# Side-chain edits in a minibinder against ribonuclease 3

The target was the RNase III domain of ribonuclease 3 from *Coxiella burnetii*.

Target sequence: LNKLMERLGHQFNNLELLKIALTHRSSGADNNERLEFLGDSVLGFIIASELYQRRPQAREGDLSRMRASMVNGDELAQMSTKLGINEYLQLGVGEQKSGGKRRRSILADALEAIVGAIYIDAG

Starting binder sequence: SVEDLKEMYRELLRRAVREGLNPAYILALRIFFFATLSQAGVSMDEIDDIFDELDVAELIREARQ

Co-folded model of the target and the binder:
């Protein structure tokens, strides 16, 4: 996990938060779904703030579409793969062989959960 | 241009570190930069090269000085 924390740019004070963020619902009850919920909001807020500052001439509808396109599942999954998150996922037995669109969805959700976990851990 | 985007990203990271923003903000800026390059039509291979040459840990250390 130390290499993952280095790629993330955050050394967790509570490592259990990172482990939960990496845990798919197929693996158990203590999984990343609540962290994903939080992380989606945190990520959306930050992206919206940057879009607002950098695109002062864009109308709200354009800002909303840009935010949605920047945090879509494919973008998040590609970034998750770049960070090496796939190596650390905790998946249930039936899920360990998943690939394609399903695996990309799991990777995207894990990245959002990690954003939520960092937000909580750094406080 | 891509070079303008890279410099803008470096400056955003430096400012976020100097202001003591939550590390979740820093990760979100990296996601924002990735998506910005993708939407500008930069290929995935080129995006990978750009991320490999950027040293986020070094930028964070420099901003704290």
């Amino acid at each position: 996990l130390n290499k993952l924390m280095e790629r993330l740019g955050h050394q967790f004070n509570n490592l259990e938060l990172l482990k939960i963020a990496l845990t798919h619902r197929s693996s158990g009850a203590d999984n990343n779904e609540r962290l994903e919920f939080l992380g989606d909001s945190v990520l959306g807020f930050i992206i919206a703030s940057e879009l607002y500052q950098r695109r002062p001439q864009a109308r709200e509808g354009d800002l909303s579409r840009m935010r949605a396109s920047m945090v879509n599942g494919d973008e998040l999954a590609q970034m998750s793969t770049k960070l090496g998150i796939n190596e650390y996922l905790q998946l249930g037995v039936g899920e360990q062989k998943s690939g394609g669109k399903r695996r990309r969805s799991i990777l995207a959700d894990a990245l959002e959960a990690i954003v939520g976990a960092i937000y909580i851990d750094a406080g | 241009s891509v070079e303008d985007l890279k410099e803008m990203y470096r400056e955003l990271l430096r400012r976020a570190v100097r202001e003591g923003l939550n590390p979740a903000y820093i990760l979100a800026l990296r996601i924002f930069f990735f998506a910005t390059l993708s939407q500008a039509g930069v290929s995935m291979d080129e995006i990978d090269d750009i991320f490999d040459e950027l040293d986020v840990a070094e930028l964070i250390r420099e901003a704290r000085q």

Every structure and outcome was predicted by computer, with nothing measured in a laboratory.

## Candidate 1: p.Pro23Ser

Pro23, in binder helix 2, rested against target His10 and Ala122. In predicted binding, p.Pro23Ser versus the starting design was a tie. Serine lost Ala122 but kept His10, hydrogen-bonding to it and to the target's Gly9 backbone. Polar contacts may have offset the lost packing. Proline was retained.

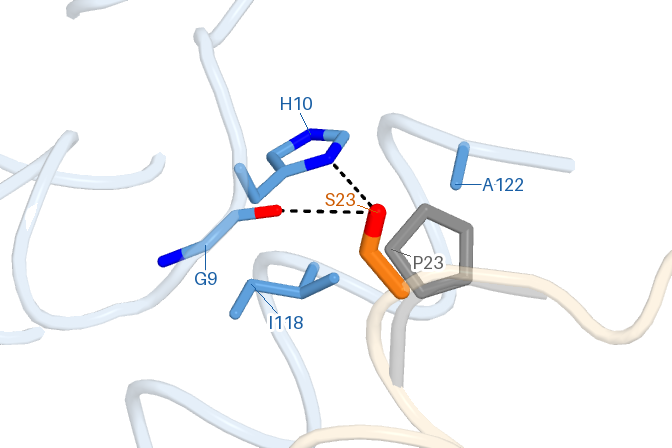
The p.Pro23Ser edit, with the old side chain in gray, the new in orange, and target Gly9, His10, Ile118 and Ala122 in blue. In every panel, a dashed line is a polar contact in that particular model; a bond that most other predictions lack is treated as absent in the text.

## Candidate 2: p.Phe34Tyr

Binder Phe34, in helix 2, lay against target Glu75, Gln78 and Met79. The predicted binding outcome for p.Phe34Tyr, compared with the start, was a wash. Tyrosine kept the same partners, suggesting that its hydroxyl added little to the ring's packing. The edit was set aside.

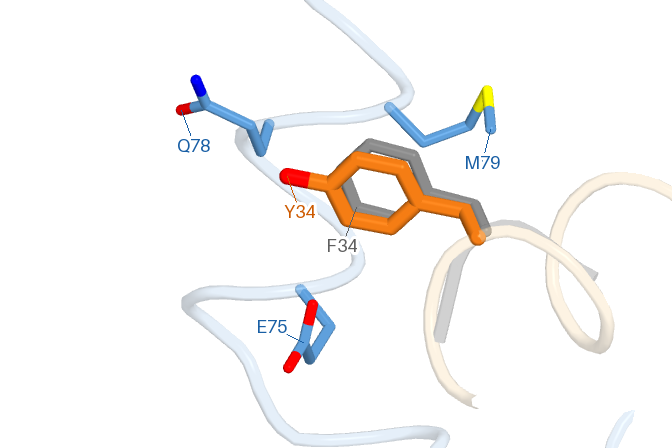
The p.Phe34Tyr edit beside target Glu75, Gln78 and Met79.

## Candidate 3: p.Ala24Phe

Ala24, in binder helix 2, touched target Ile118 and Tyr119. Once p.Ala24Phe was introduced, the design became a weaker predicted binder than the start. The ring also reached target Val42 and Ile46, but binder Asn22 stopped packing against Tyr119. Its bulk may have disturbed the neighboring loop.

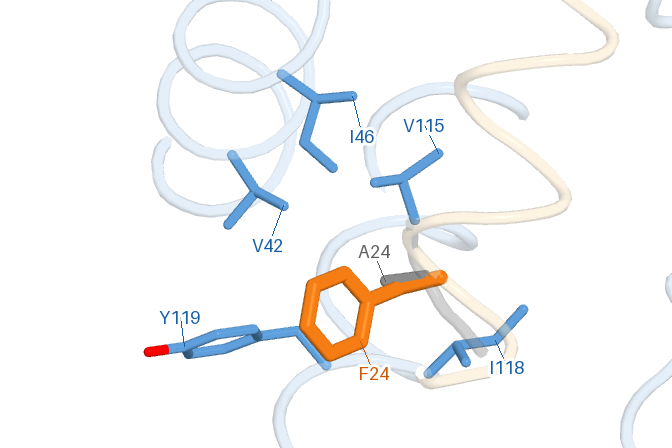
The p.Ala24Phe edit among target Val42, Ile46, Val115, Ile118 and Tyr119.

## Candidate 4: p.Arg30Gln

Binder Arg30, in helix 2, hydrogen-bonded to the backbone of target Arg7 and Leu8. The binder carrying p.Arg30Gln outperformed the start in modelled binding. Glutamine preserved those bonds, while binder Leu27 gained packing against target Leu8, Leu111 and Ile118. A shorter, neutral donor probably let the helix settle against this hydrophobic patch. The edit was carried forward.

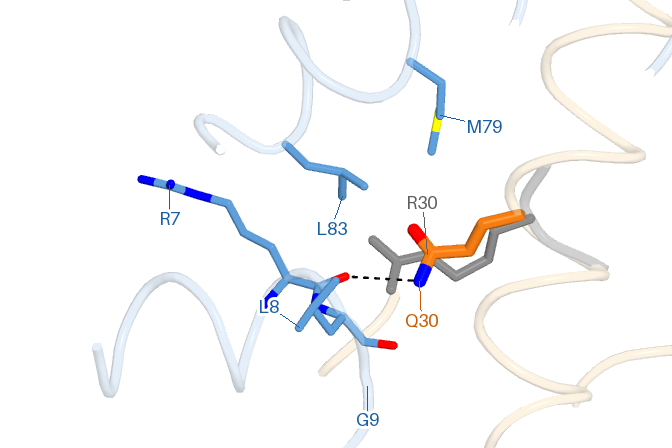
The p.Arg30Gln edit near target Arg7, Leu8, Gly9, Met79 and Leu83.

## Candidate 5: p.Pro23Val

Binder Pro23 still met target His10 and Ala122 at the beginning of helix 2. Against the best design so far, the p.Pro23Val variant's predicted binding was judged worse. Valine added target Ile118, but binder Gln30 lost its bond to target Leu8, and binder Ile31 lost target Leu76. A branched side chain may fit this helix opening less easily than proline or serine.

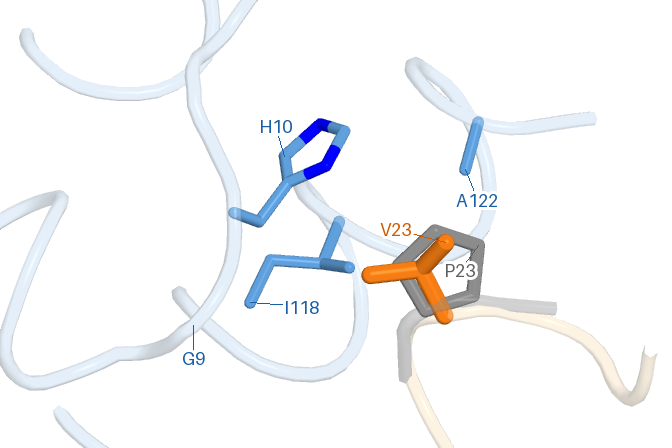
The p.Pro23Val edit beside target Gly9, His10, Ile118 and Ala122.

## Candidate 6: p.Ile26Glu

Ile26, in binder helix 2, only grazed target Leu8 and Gly9. The model suggested that p.Ile26Glu left affinity about where it was. Glutamate brushed Gly9 alone, and binder Leu27 lost target Leu111. The position seemed peripheral enough to tolerate a charge, but the edit was not kept.

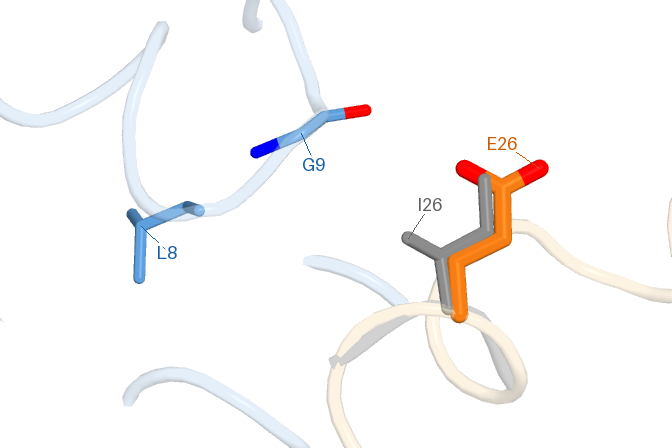
The p.Ile26Glu edit near target Leu8 and Gly9.

## Candidate 7: p.Ala24Phe

Binder Ala24, which touched target Ile118 and Tyr119, was replaced again, now with Gln30 in the binder. In predicted binding, p.Ala24Phe versus the best design so far gave a large advantage to the latter. The ring again added target Val42 and Ile46, while packing was lost between binder Asn22 and Tyr119, and between binder Ile31 and target Leu76. Phenylalanine probably wedged helix 2 out of position.

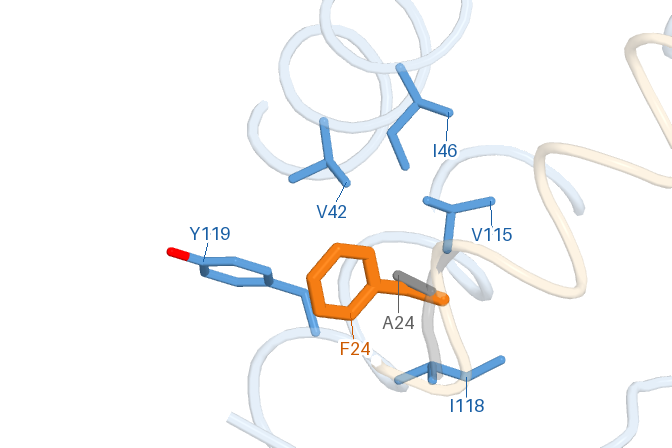
The p.Ala24Phe edit with target Val42, Ile46, Val115, Ile118 and Tyr119.

## Candidate 8: p.Ser1Gly

Ser1, at the binder's amino terminus, had no lasting contact with the target. The computed binding outcome for p.Ser1Gly, relative to the best design so far, was a gain. Glycine made no stable contact either. Binder Ile26 gained packing against target Gly9, and binder Gln30 lost its bond to target Leu8, but these shifts did not explain the result. The edit was carried forward alongside p.Arg30Gln.

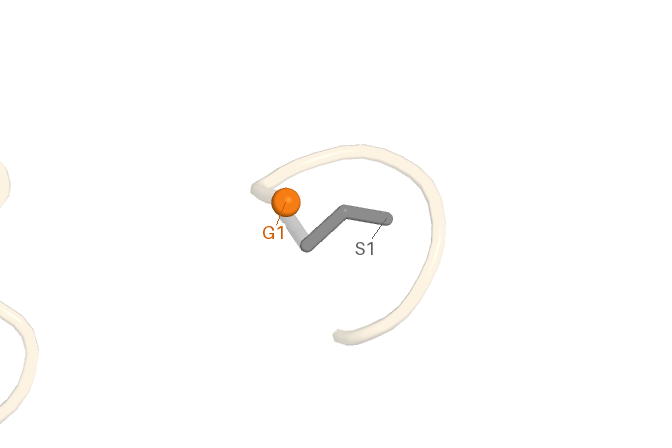
The p.Ser1Gly edit, with no target residue close enough to draw.

## Candidate 9: p.Leu12Val

Leu12, in binder helix 1, lightly brushed target Glu50 and Arg54. With p.Leu12Val introduced, the design became a weaker predicted binder. Valine grazed only Arg54. Binder Tyr25 gained contact with Glu50, whereas binder Ile26 and Gln30 lost packing against target Gly9 and Met79, respectively. Valine favors helices less than leucine does and may have supported the fold less well.

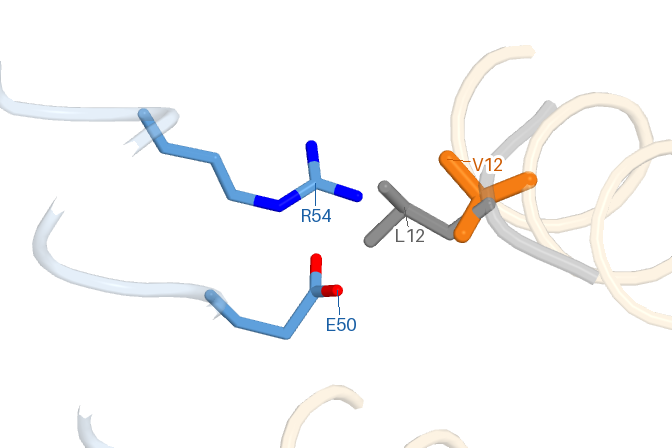
The p.Leu12Val edit near target Glu50 and Arg54.

## Candidate 10: p.Asp52Trp

Binder Asp52, in helix 3, formed a salt bridge with target Lys82. The binder carrying p.Asp52Trp underperformed the best design so far in modelled binding. Tryptophan found no steady partner, although binder Ile47 now touched Lys82. Losing the charge pair was the likely cost.

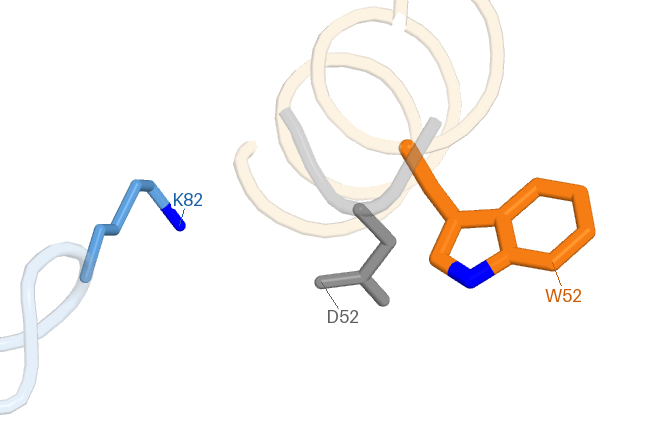
The p.Asp52Trp edit beside target Lys82.

## Candidate 11: p.Ala35Phe

Ala35, in binder helix 2, sat against target Met70. Compared with the best design so far, the p.Ala35Phe variant was judged worse in predicted binding. The ring touched target Ser69 as well as Met70, but binder Ser38 and Gln39 lost their hydrogen bonds to target Glu75 and Ser69, respectively. The extra bulk probably held these polar partners apart.

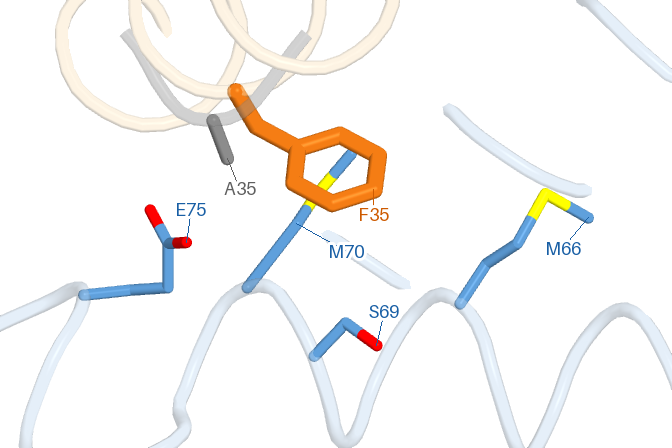
The p.Ala35Phe edit among target Met66, Ser69, Met70 and Glu75.

## Candidate 12: p.Leu27Met

Binder Leu27, in helix 2, nestled among target Leu8, Leu111, Val115 and Ile118. The model suggested that p.Leu27Met left affinity far lower than before. Methionine exchanged Val115 for target Leu83, and binder Ile26 and Gln30 lost packing against target Gly9 and Met79. Both side chains are hydrophobic and similar in size, so the pocket apparently preferred leucine's branched shape to a flexible, linear chain.

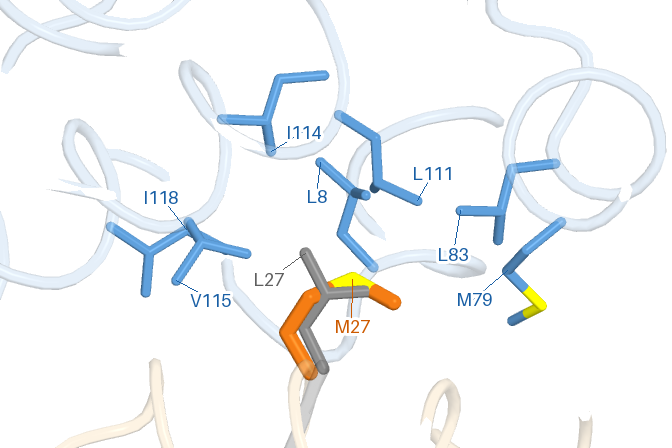
The p.Leu27Met edit among target Leu8, Leu83, Leu111, Val115 and Ile118.

## Candidate 13: p.Arg15Tyr

Arg15, in binder helix 1, made a salt bridge with target Glu50 and a hydrogen bond to target Gln53. In computed binding, p.Arg15Tyr versus the best design so far gave the advantage to the existing design. Tyrosine held no steady contact, and new packing between binder Leu12 and target Arg54 apparently could not replace arginine's charge and reach.

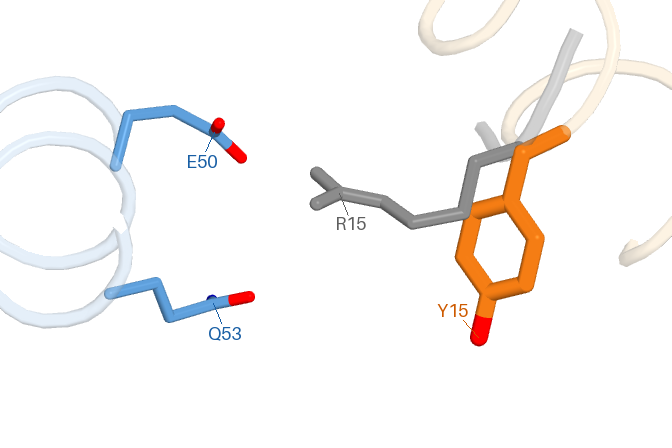
The p.Arg15Tyr edit near target Glu50 and Gln53.

## Candidate 14: p.Leu29Tyr

Binder Leu29, in helix 2, leaned against target Glu50. The predicted binding outcome for p.Leu29Tyr, against the best design so far, was a gain. Tyrosine kept that packing, hydrogen-bonded to Glu50 and reached target Ile46. Elsewhere, binder Gln30 regained its bond to target Leu8, and binder Val56 met target Arg7 and Gly9. A ring tipped with a hydroxyl probably suited this boundary between nonpolar and charged surface. The edit joined p.Ser1Gly/p.Arg30Gln.

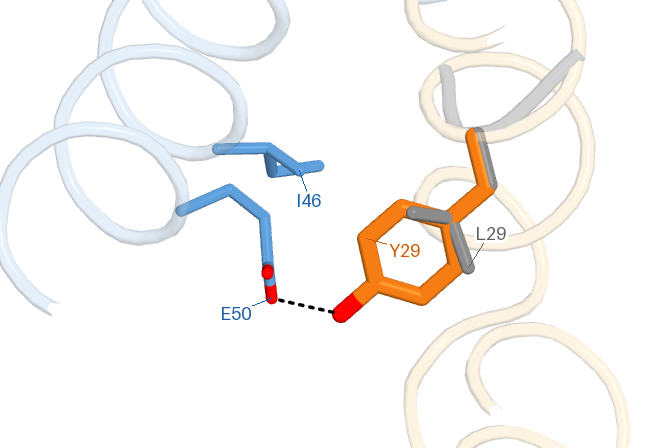
The p.Leu29Tyr edit beside target Ile46 and Glu50.

## Candidate 15: p.Ala24Val

In the updated binder, Ala24 rested against target Tyr119. Once p.Ala24Val was introduced, predicted binding became neither tighter nor weaker. Valine added target Val42, Val115 and Ile118, while binder Ile31 and Val56 lost target Leu76 and Gly9. The site seemed to have room for modest growth, though not for phenylalanine. Alanine stayed.

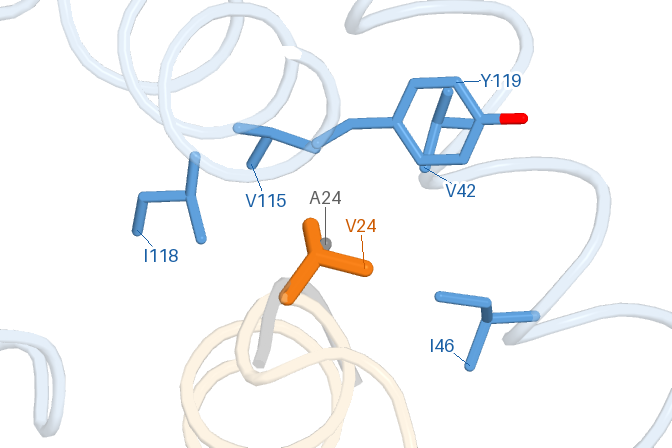
The p.Ala24Val edit among target Val42, Ile46, Val115, Ile118 and Tyr119.

## Candidate 16: p.Ala57Lys

Ala57, in binder helix 4, scarcely reached target Glu6. The binder carrying p.Ala57Lys matched the best design so far in modelled binding. Lysine packed against Glu6 and formed a salt bridge with it. At the interface rim, that attraction may only have repaid the cost of ordering a flexible side chain. The edit was dropped.

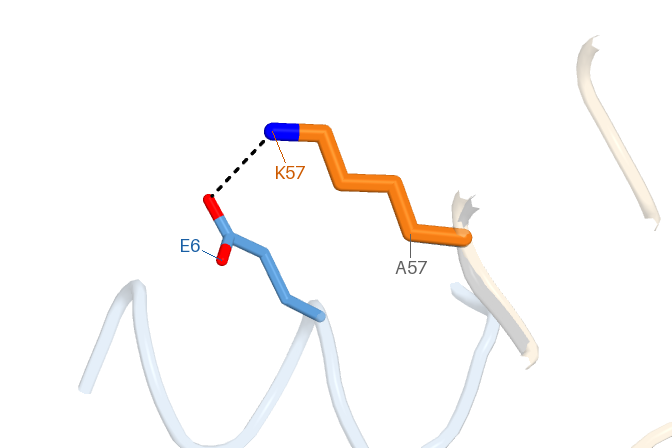
The p.Ala57Lys edit beside target Glu6.

## Candidate 17: p.Ile31Tyr

Binder Ile31, in helix 2, contacted target Leu43, Leu76 and Leu111. Against the best design so far, the p.Ile31Tyr variant's predicted binding was judged equivalent. Tyrosine kept those partners, added target Met70, Val71, Glu75 and Met79, and hydrogen-bonded to the Met70 backbone. Binder Phe51, however, lost Met79. The cost of accommodating the ring may have cancelled its added contacts, and isoleucine was retained.

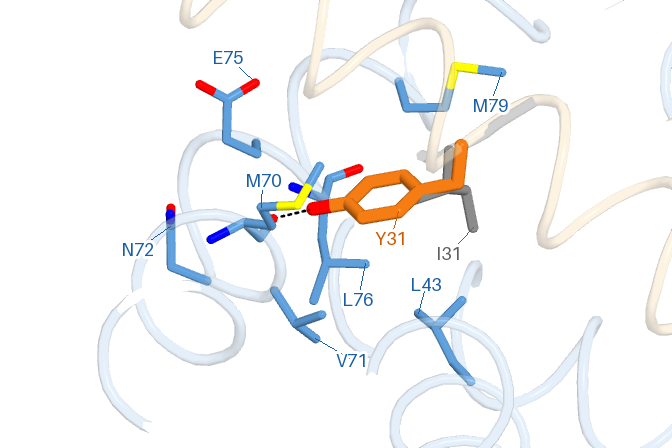
The p.Ile31Tyr edit among target Leu43, Met70, Val71, Glu75, Leu76 and Met79.

## The final design and the target's preferences

The best design overall was candidate 14, carrying p.Ser1Gly/p.Leu29Tyr/p.Arg30Gln. Its predicted binding was far better than that of the start, and its interface was modelled with confidence.

Final binder sequence: GVEDLKEMYRELLRRAVREGLNPAYILAYQIFFFATLSQAGVSMDEIDDIFDELDVAELIREARQ

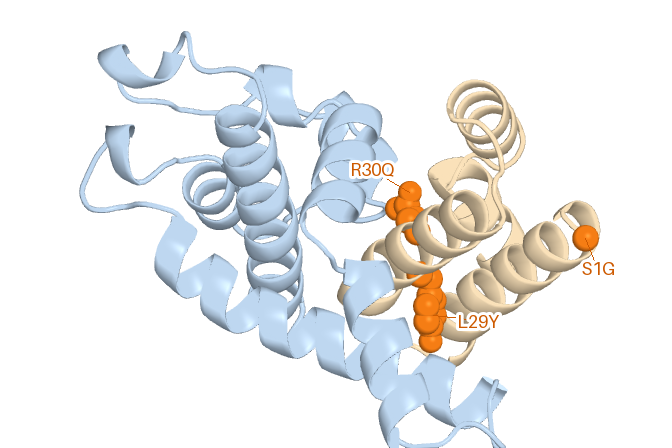
The final complex, with the target in pale blue, the binder in pale orange, and side chains that differ from the start as orange spheres.

The predictions favored an interface carried by binder helix 2, with Leu27, Ile31 and Phe32 against largely hydrophobic target surface. Position 27 strongly preferred leucine to methionine, whereas positions 31 and 34 tolerated tyrosine. Beside this core, the favored binder residues were tyrosine at 29, spanning target Ile46 and Glu50, and glutamine at 30, bonding to the backbone of target Arg7 and Leu8. On the flanking helices, the predictions favored complementary charges, with binder Arg15 near target Glu50 and binder Asp52 near target Lys82. Glycine was preferred at binder position 1 for no evident reason.

The binder edits to avoid, by these predictions, were phenylalanine at the small positions 24 and 35, valine at 12 or 23, methionine at 27, and aromatic replacements for the charges at 15 and 52. Extra contacts alone did not ensure better predicted binding, particularly when other binder residues lost theirs.